User: What is the starting design, and how does it sit on its target?

Reply: It is a 64-residue minibinder against a thioesterase domain-containing protein from Corynebacterium.

Target: MHTYSHRVRYHEVDGQGYLFNARYLEIADVAFTELARALGLEITPTDENDFDPSVVTAALEYRSPARFDDVLDVDVTVTHVGRSSFSVVLTVTTGERHVNTIKLTYVNVDAPNARSRPLSPTAAAALRDILDT

Starting binder: SMKIVVTASYEDGRITITLELRDPDDGSFSNLRFKLRMLLLVEDAYKEFLRSSDKVVVYVVEFN

The binder's second strand pairs with the target strand running from Val56 to Tyr62. Its helix lies against the target helix spanning Asn21 to Asp29, and a connecting loop reaches the target's Val107, Val109 and Ala114. All structures and effects here are computed predictions, judged at the interface, rather than measurements.

User: In the binder's helix, Phe34 rests on the target's Val55 and Val56, while Glu43 meets Phe20 and hydrogen-bonds to the backbone of Asn21 and Ala22. Any penalty from Phe34 to Tyr with Glu43 to Ala?

Reply: None is predicted, and no bonus either, so the baseline stays. Tyr34 has no lasting contact and Ala43 keeps only the target's Phe20. Either the lost contacts matter little or the substitutions offset each other.

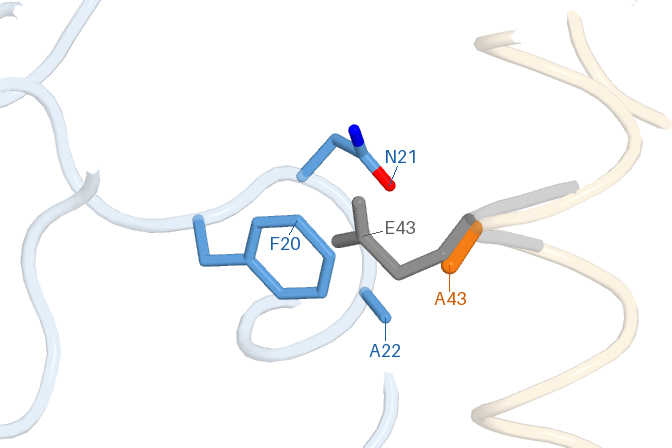
Glu43 to Ala beside Phe20, Asn21 and Ala22, with the old side chain gray, the new one orange and target residues blue. These views use one predicted model apiece and draw its polar contacts as dashes; the discussion ignores those that don't recur across predictions.

User: Glu20, on the pairing strand, grazes the target's Val56 and Thr57. Would Glu20 to Leu hold more firmly?

Reply: No, less firmly in the prediction. Leucine settles on the target's Thr57, but the binder's Phe29 loses the target's Val109, which may outweigh that gain.

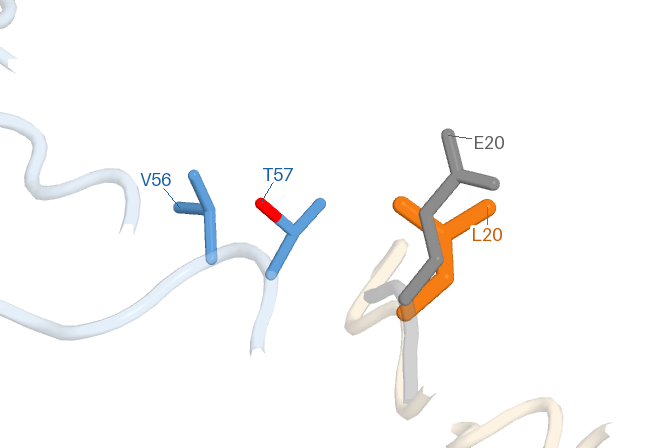
Glu20 to Leu near the target's Val56 and Thr57.

User: Ser28 in the loop has no steady contact, and Leu39 in the helix touches the target's Ala22, Leu25 and Glu26. Which way does binding move with Ser28 to Tyr plus Leu39 to Met?

Reply: Upward, as modelled, making this the baseline. Tyr28 reaches the target's Val109 and Arg115, while Met39 keeps Ala22 and Glu26. The ring plausibly covers surface that serine cannot, though neither substitution is isolated.

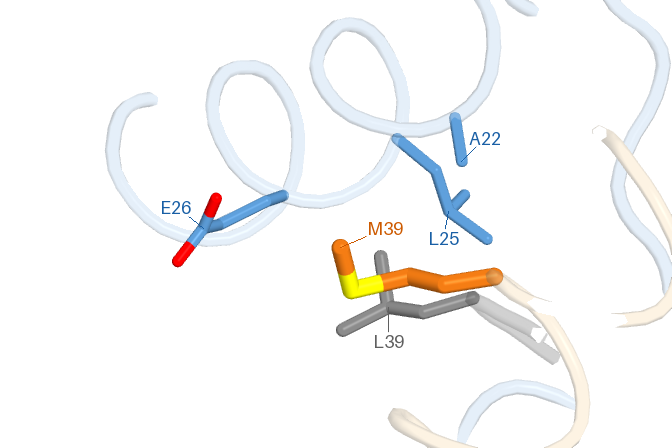
Leu39 to Met by the target's Ala22, Leu25 and Glu26.

User: The loop's Asp26 now makes no regular contact. Should Asp26 to Gly be avoided?

Reply: Not necessarily; it is predicted to be neutral and is not kept. Glycine only brushes the target's Ala114 and Arg115, so the aspartate seems dispensable.

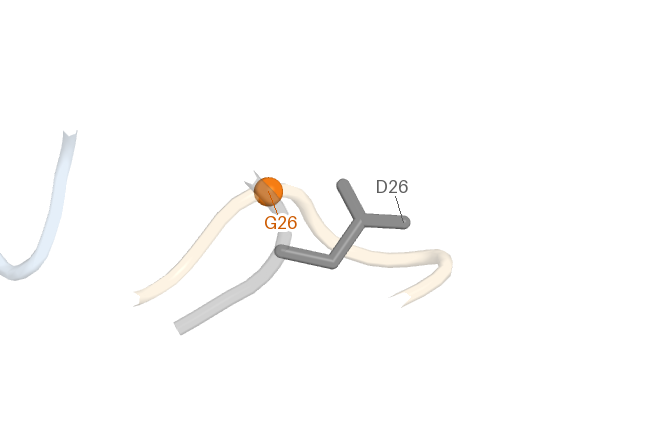
Asp26 to Gly, with no target residue close enough to draw.

User: Ser30, in the same loop, also lacks a steady contact. Any penalty from Ser30 to Glu?

Reply: Yes, a predicted penalty. Glutamate finds no partner either, so contacts don't explain it. The loop may prefer a small residue here.

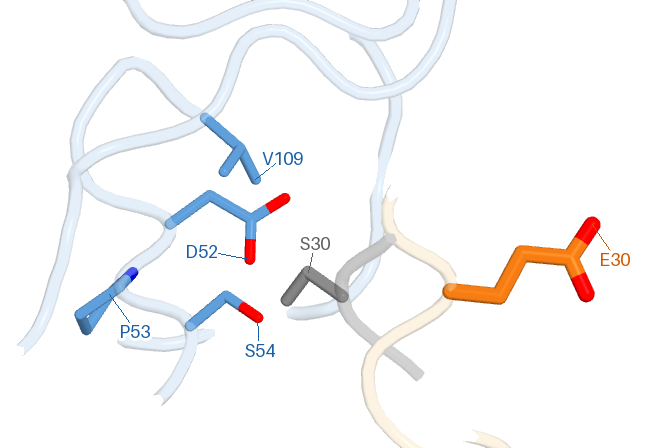
Ser30 to Glu with the target's Asp52, Pro53, Ser54 and Val109.

User: Val42 sits on the target's Asn21 and Ala22, next to Glu43 and its hydrogen bonds. Would Val42 to Tyr with Glu43 to Met grip better?

Reply: No, predicted binding is far weaker, and no reliable pose emerges. Tyrosine may be too bulky against the target helix, and methionine cannot replace glutamate's hydrogen bonds, but their effects can't be separated.

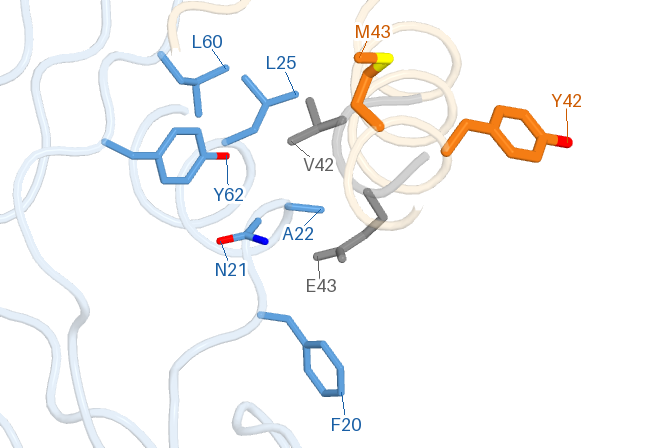
Val42 to Tyr and Glu43 to Met, overlaid on the earlier pose near the target's Phe20, Asn21 and Ala22.

User: Tyr28 leans on the target's Val109 and Arg115. Where does Tyr28 to Ile take binding?

Reply: Nowhere; the prediction stays flat, and tyrosine remains. Isoleucine keeps only the target's Val109, suggesting that an aromatic ring is not essential.

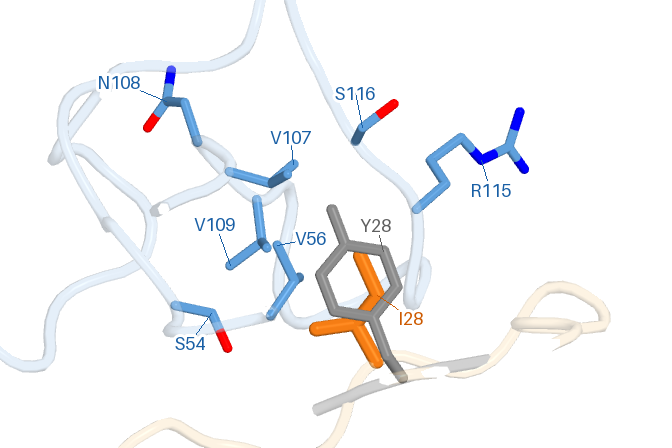
Tyr28 to Ile near the target's Val107, Val109 and Arg115.

User: Leu19 pairs its backbone with the target's Ala58, and Ser30 has no partner. Should Leu19 to His with Ser30 to Met be avoided?

Reply: Yes, predicted binding drops sharply, leaving no trustworthy pose. A polar ring could disturb the strand pairing, although enlarging Ser30 may also contribute.

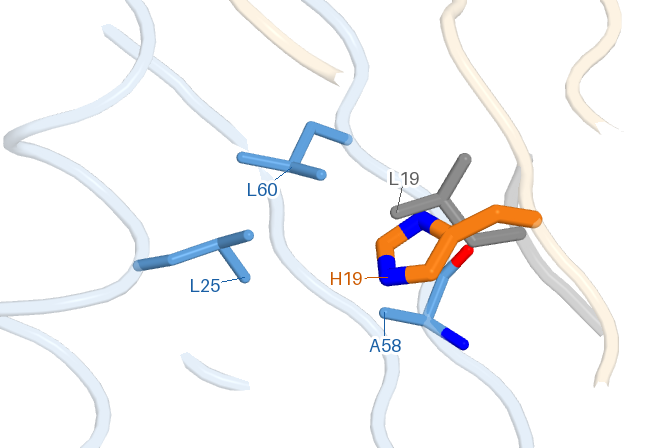
Leu19 to His near the target's Leu25, Ala58 and Leu60.

User: Any penalty from changing the unengaged Ser30 to Phe, along with Glu43 to Asp where it bonds to the target's Asn21 and Ala22?

Reply: Yes, binding is expected to weaken. Phe30 gains no stable contact, and Asp43 merely skims the target's Ala22, probably too short for those hydrogen bonds. Either substitution could be responsible.

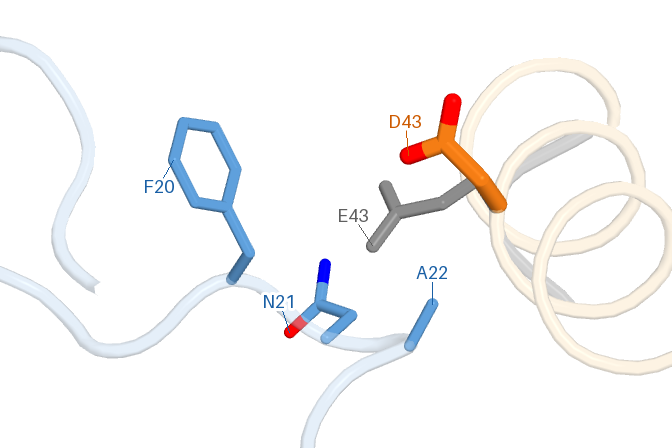
Glu43 to Asp beside the target's Phe20, Asn21 and Ala22.

User: Lys35 forms a salt bridge with the target's Asp29. Would Lys35 to Val, with the unengaged Asp26 to Gly, hold more firmly?

Reply: Yes, more firmly in the model, and both enter the baseline. Val35 lightly touches the target's Leu25, Asp29 and Val55, and the binder's Met39 gains Leu25. Since Gly26 alone is neutral, valine is the likelier cause, perhaps because a compact nonpolar group lets the helix settle.

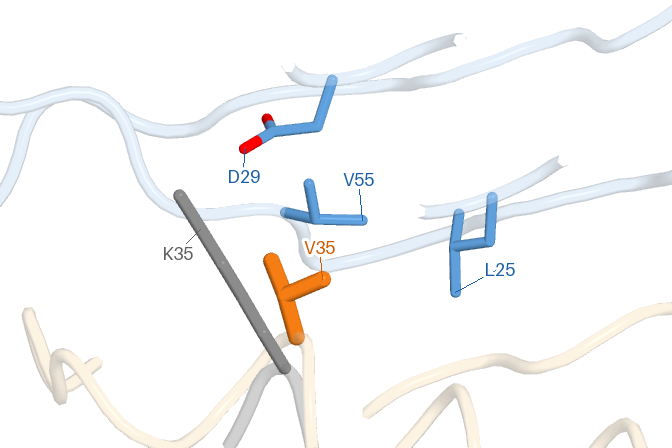
Lys35 to Val among the target's Leu25, Asp29 and Val55.

User: Phe34 now just grazes the target's Ser54 and Val55. Which direction does binding move with Phe34 to Ala?

Reply: Steeply upward, by prediction, giving a new baseline. Alanine grazes the same residues, so its own contacts don't explain the gain. Removing the ring may let its neighbours sit better, and alanine favors helices.

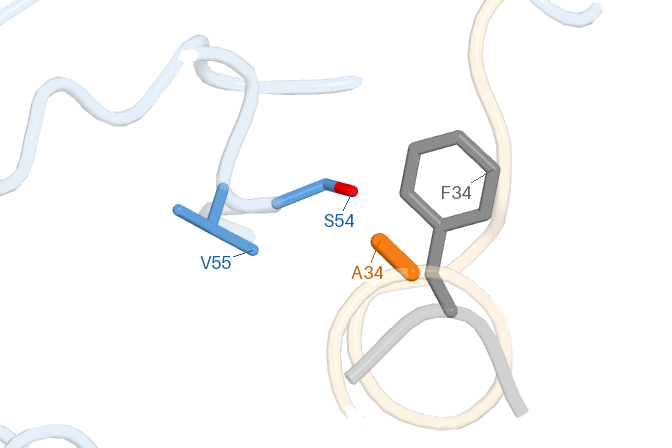
Phe34 to Ala by the target's Ser54 and Val55.

User: Val35 rests on the target's Asp29, and Met38 on its Val55 and Val56. Should Val35 to Leu with Met38 to Arg be avoided?

Reply: Yes, modelled binding falls a long way. Leu35 shifts to the target's Val55, Arg38 has no steady contact, and the binder's Asn31 loses its hold on the target's Asp29, Ser54 and Val55. A charge probably suits this nonpolar patch poorly, though the larger leucine may share the blame.

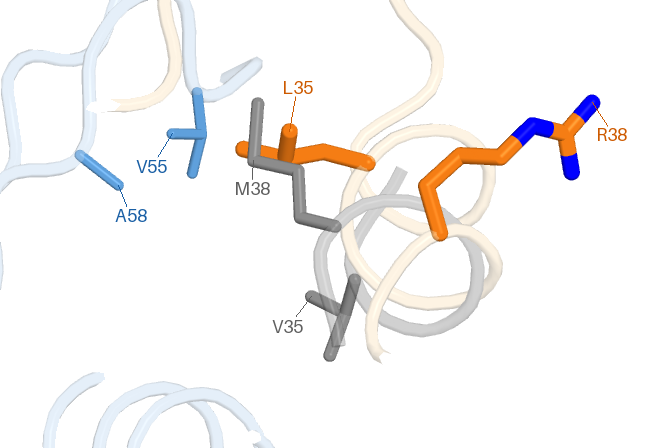
Met38 to Arg and Val35 to Leu near the target's Val55 and Ala58, with the old binder overlaid on the new pose.

User: The loop's Gly27 is in faint contact with the target's Ala114. Any penalty from Gly27 to Leu?

Reply: Neither penalty nor bonus is predicted, so glycine stays. Leucine lies against the target's Ala114 and Arg115, but contact at this edge apparently adds little.

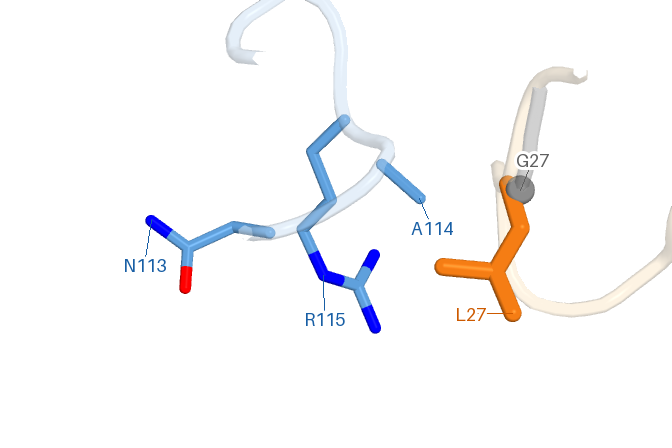
Gly27 to Leu near the target's Asn113, Ala114 and Arg115.

User: Ile17 pairs with the target's Leu60 and touches Tyr62, while Leu21 pairs with and rests on Val56. Would Ile17 to Asp with Leu21 to Val bind more tightly?

Reply: No, far less tightly in the prediction, with no dependable pose. Aspartate favors strands poorly and brings charge to a hydrophobic spot, making it the likelier cause, but the shorter valine isn't tested alone.

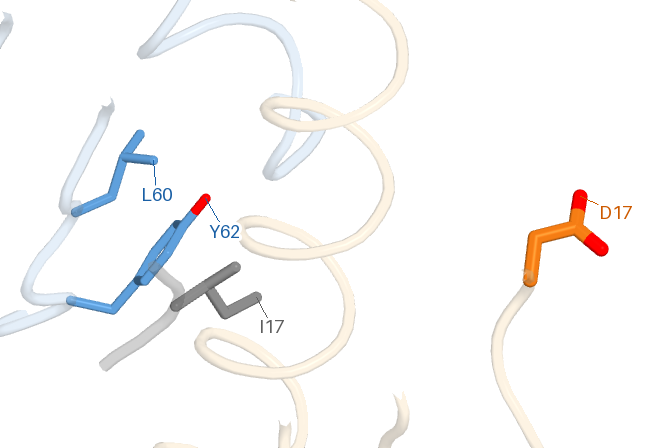
Ile17 to Asp, overlaid on the earlier pose by the target's Leu60 and Tyr62.

User: Val42 still touches the target's Asn21 and Ala22. Which way does binding go with Val42 to Ile?

Reply: Predicted binding stays level, and valine is retained. Isoleucine also reaches the target's Leu25 and Leu60, so there seems to be room for a little extra bulk, without reward.

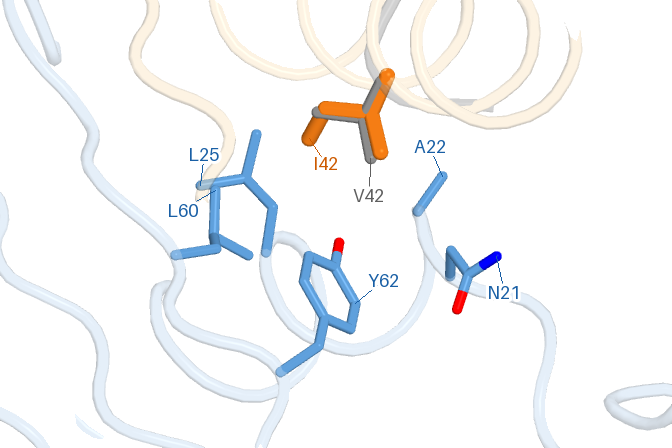
Val42 to Ile among the target's Asn21, Ala22, Leu25 and Leu60.

User: Arg14 lies against the target's Glu61 and like-charged Arg63, while Leu32 has no steady contact. Should Arg14 to Val with Leu32 to Arg be avoided?

Reply: Not necessarily; the pair is computed to be neutral, leaving the baseline unchanged. Val14 keeps both neighbours, and Arg32 brushes the target's Pro45. Relief from charge repulsion may be small or offset.

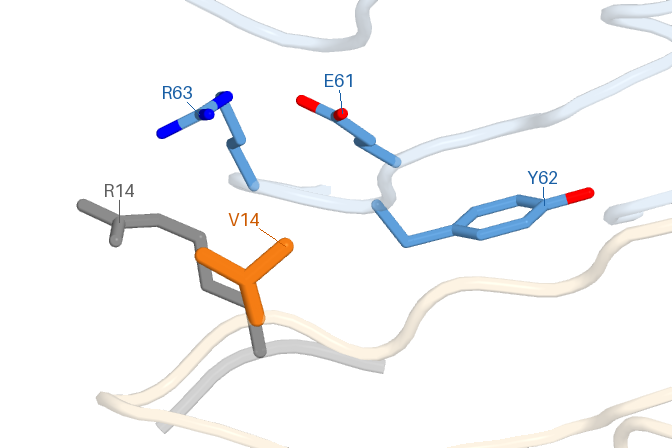
Arg14 to Val beside the target's Glu61, Tyr62 and Arg63.

User: Met2, on the binder's first strand, has no steady target contact. Any penalty from Met2 to Phe?

Reply: Yes, the prediction shows one. Phenylalanine makes no steady contact either, so the interface offers no explanation; the binder's own fold might be affected.

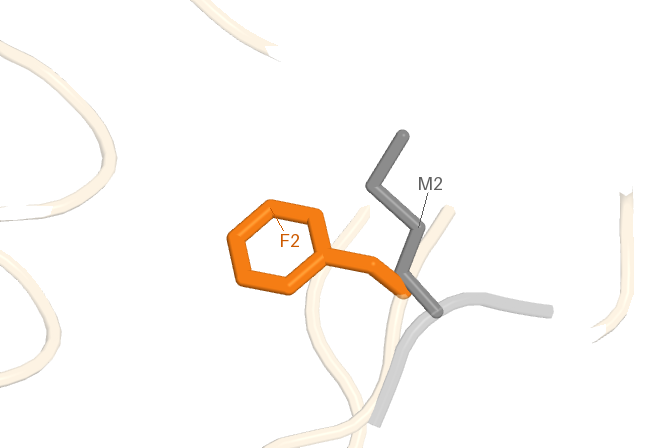
Met2 to Phe, with no target residue near enough to show.

User: Which design comes out best overall?

Reply: The one carrying Asp26 to Gly, Ser28 to Tyr, Phe34 to Ala, Lys35 to Val and Leu39 to Met. It is predicted to bind far better than the start, with a confidently modelled interface.

Final binder: SMKIVVTASYEDGRITITLELRDPDGGYFSNLRAVLRMMLLVEDAYKEFLRSSDKVVVYVVEFN

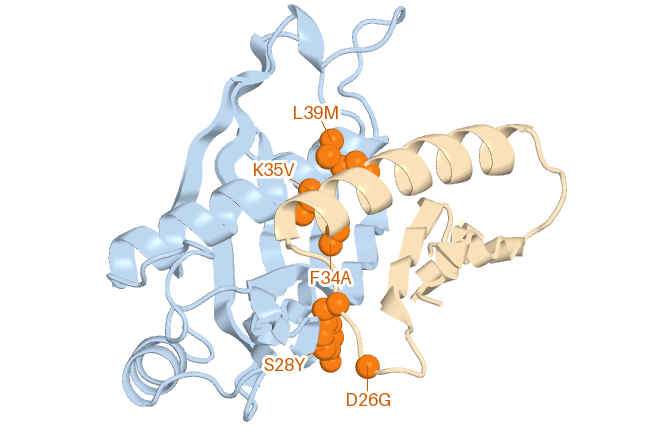
The final complex, with the target pale blue, the binder pale orange and side chains that differ from the start as orange spheres.

User: What does this target want from a binder?

Reply: The predictions favor backbone pairing from binder positions 15, 17, 19 and 21 to the target's Tyr62, Leu60, Ala58 and Val56, with hydrophobic side chains at 17, 19 and 21. In the loop, tyrosine or isoleucine at 28 covers the target's Val109.

Along the binder's helix, they favor alanine at 34, valine at 35, methionine at 38 and 39, and valine or isoleucine at 42, facing the target's helix and its Val55 and Val56. The binder's Asn31 hydrogen-bonds to the target's Asp29, Ser54 and Val55, and its Tyr46 rests on Asn21 and Tyr62. Glu43 bonds to the target helix's backbone, though it may not be essential.

They disfavor leucine at 20, phenylalanine at 2, an aromatic ring at 34 and larger residues at 30. Polar or charged residues at 17, 19 or 38 and tyrosine at 42 also look best avoided, although that evidence comes only from paired substitutions.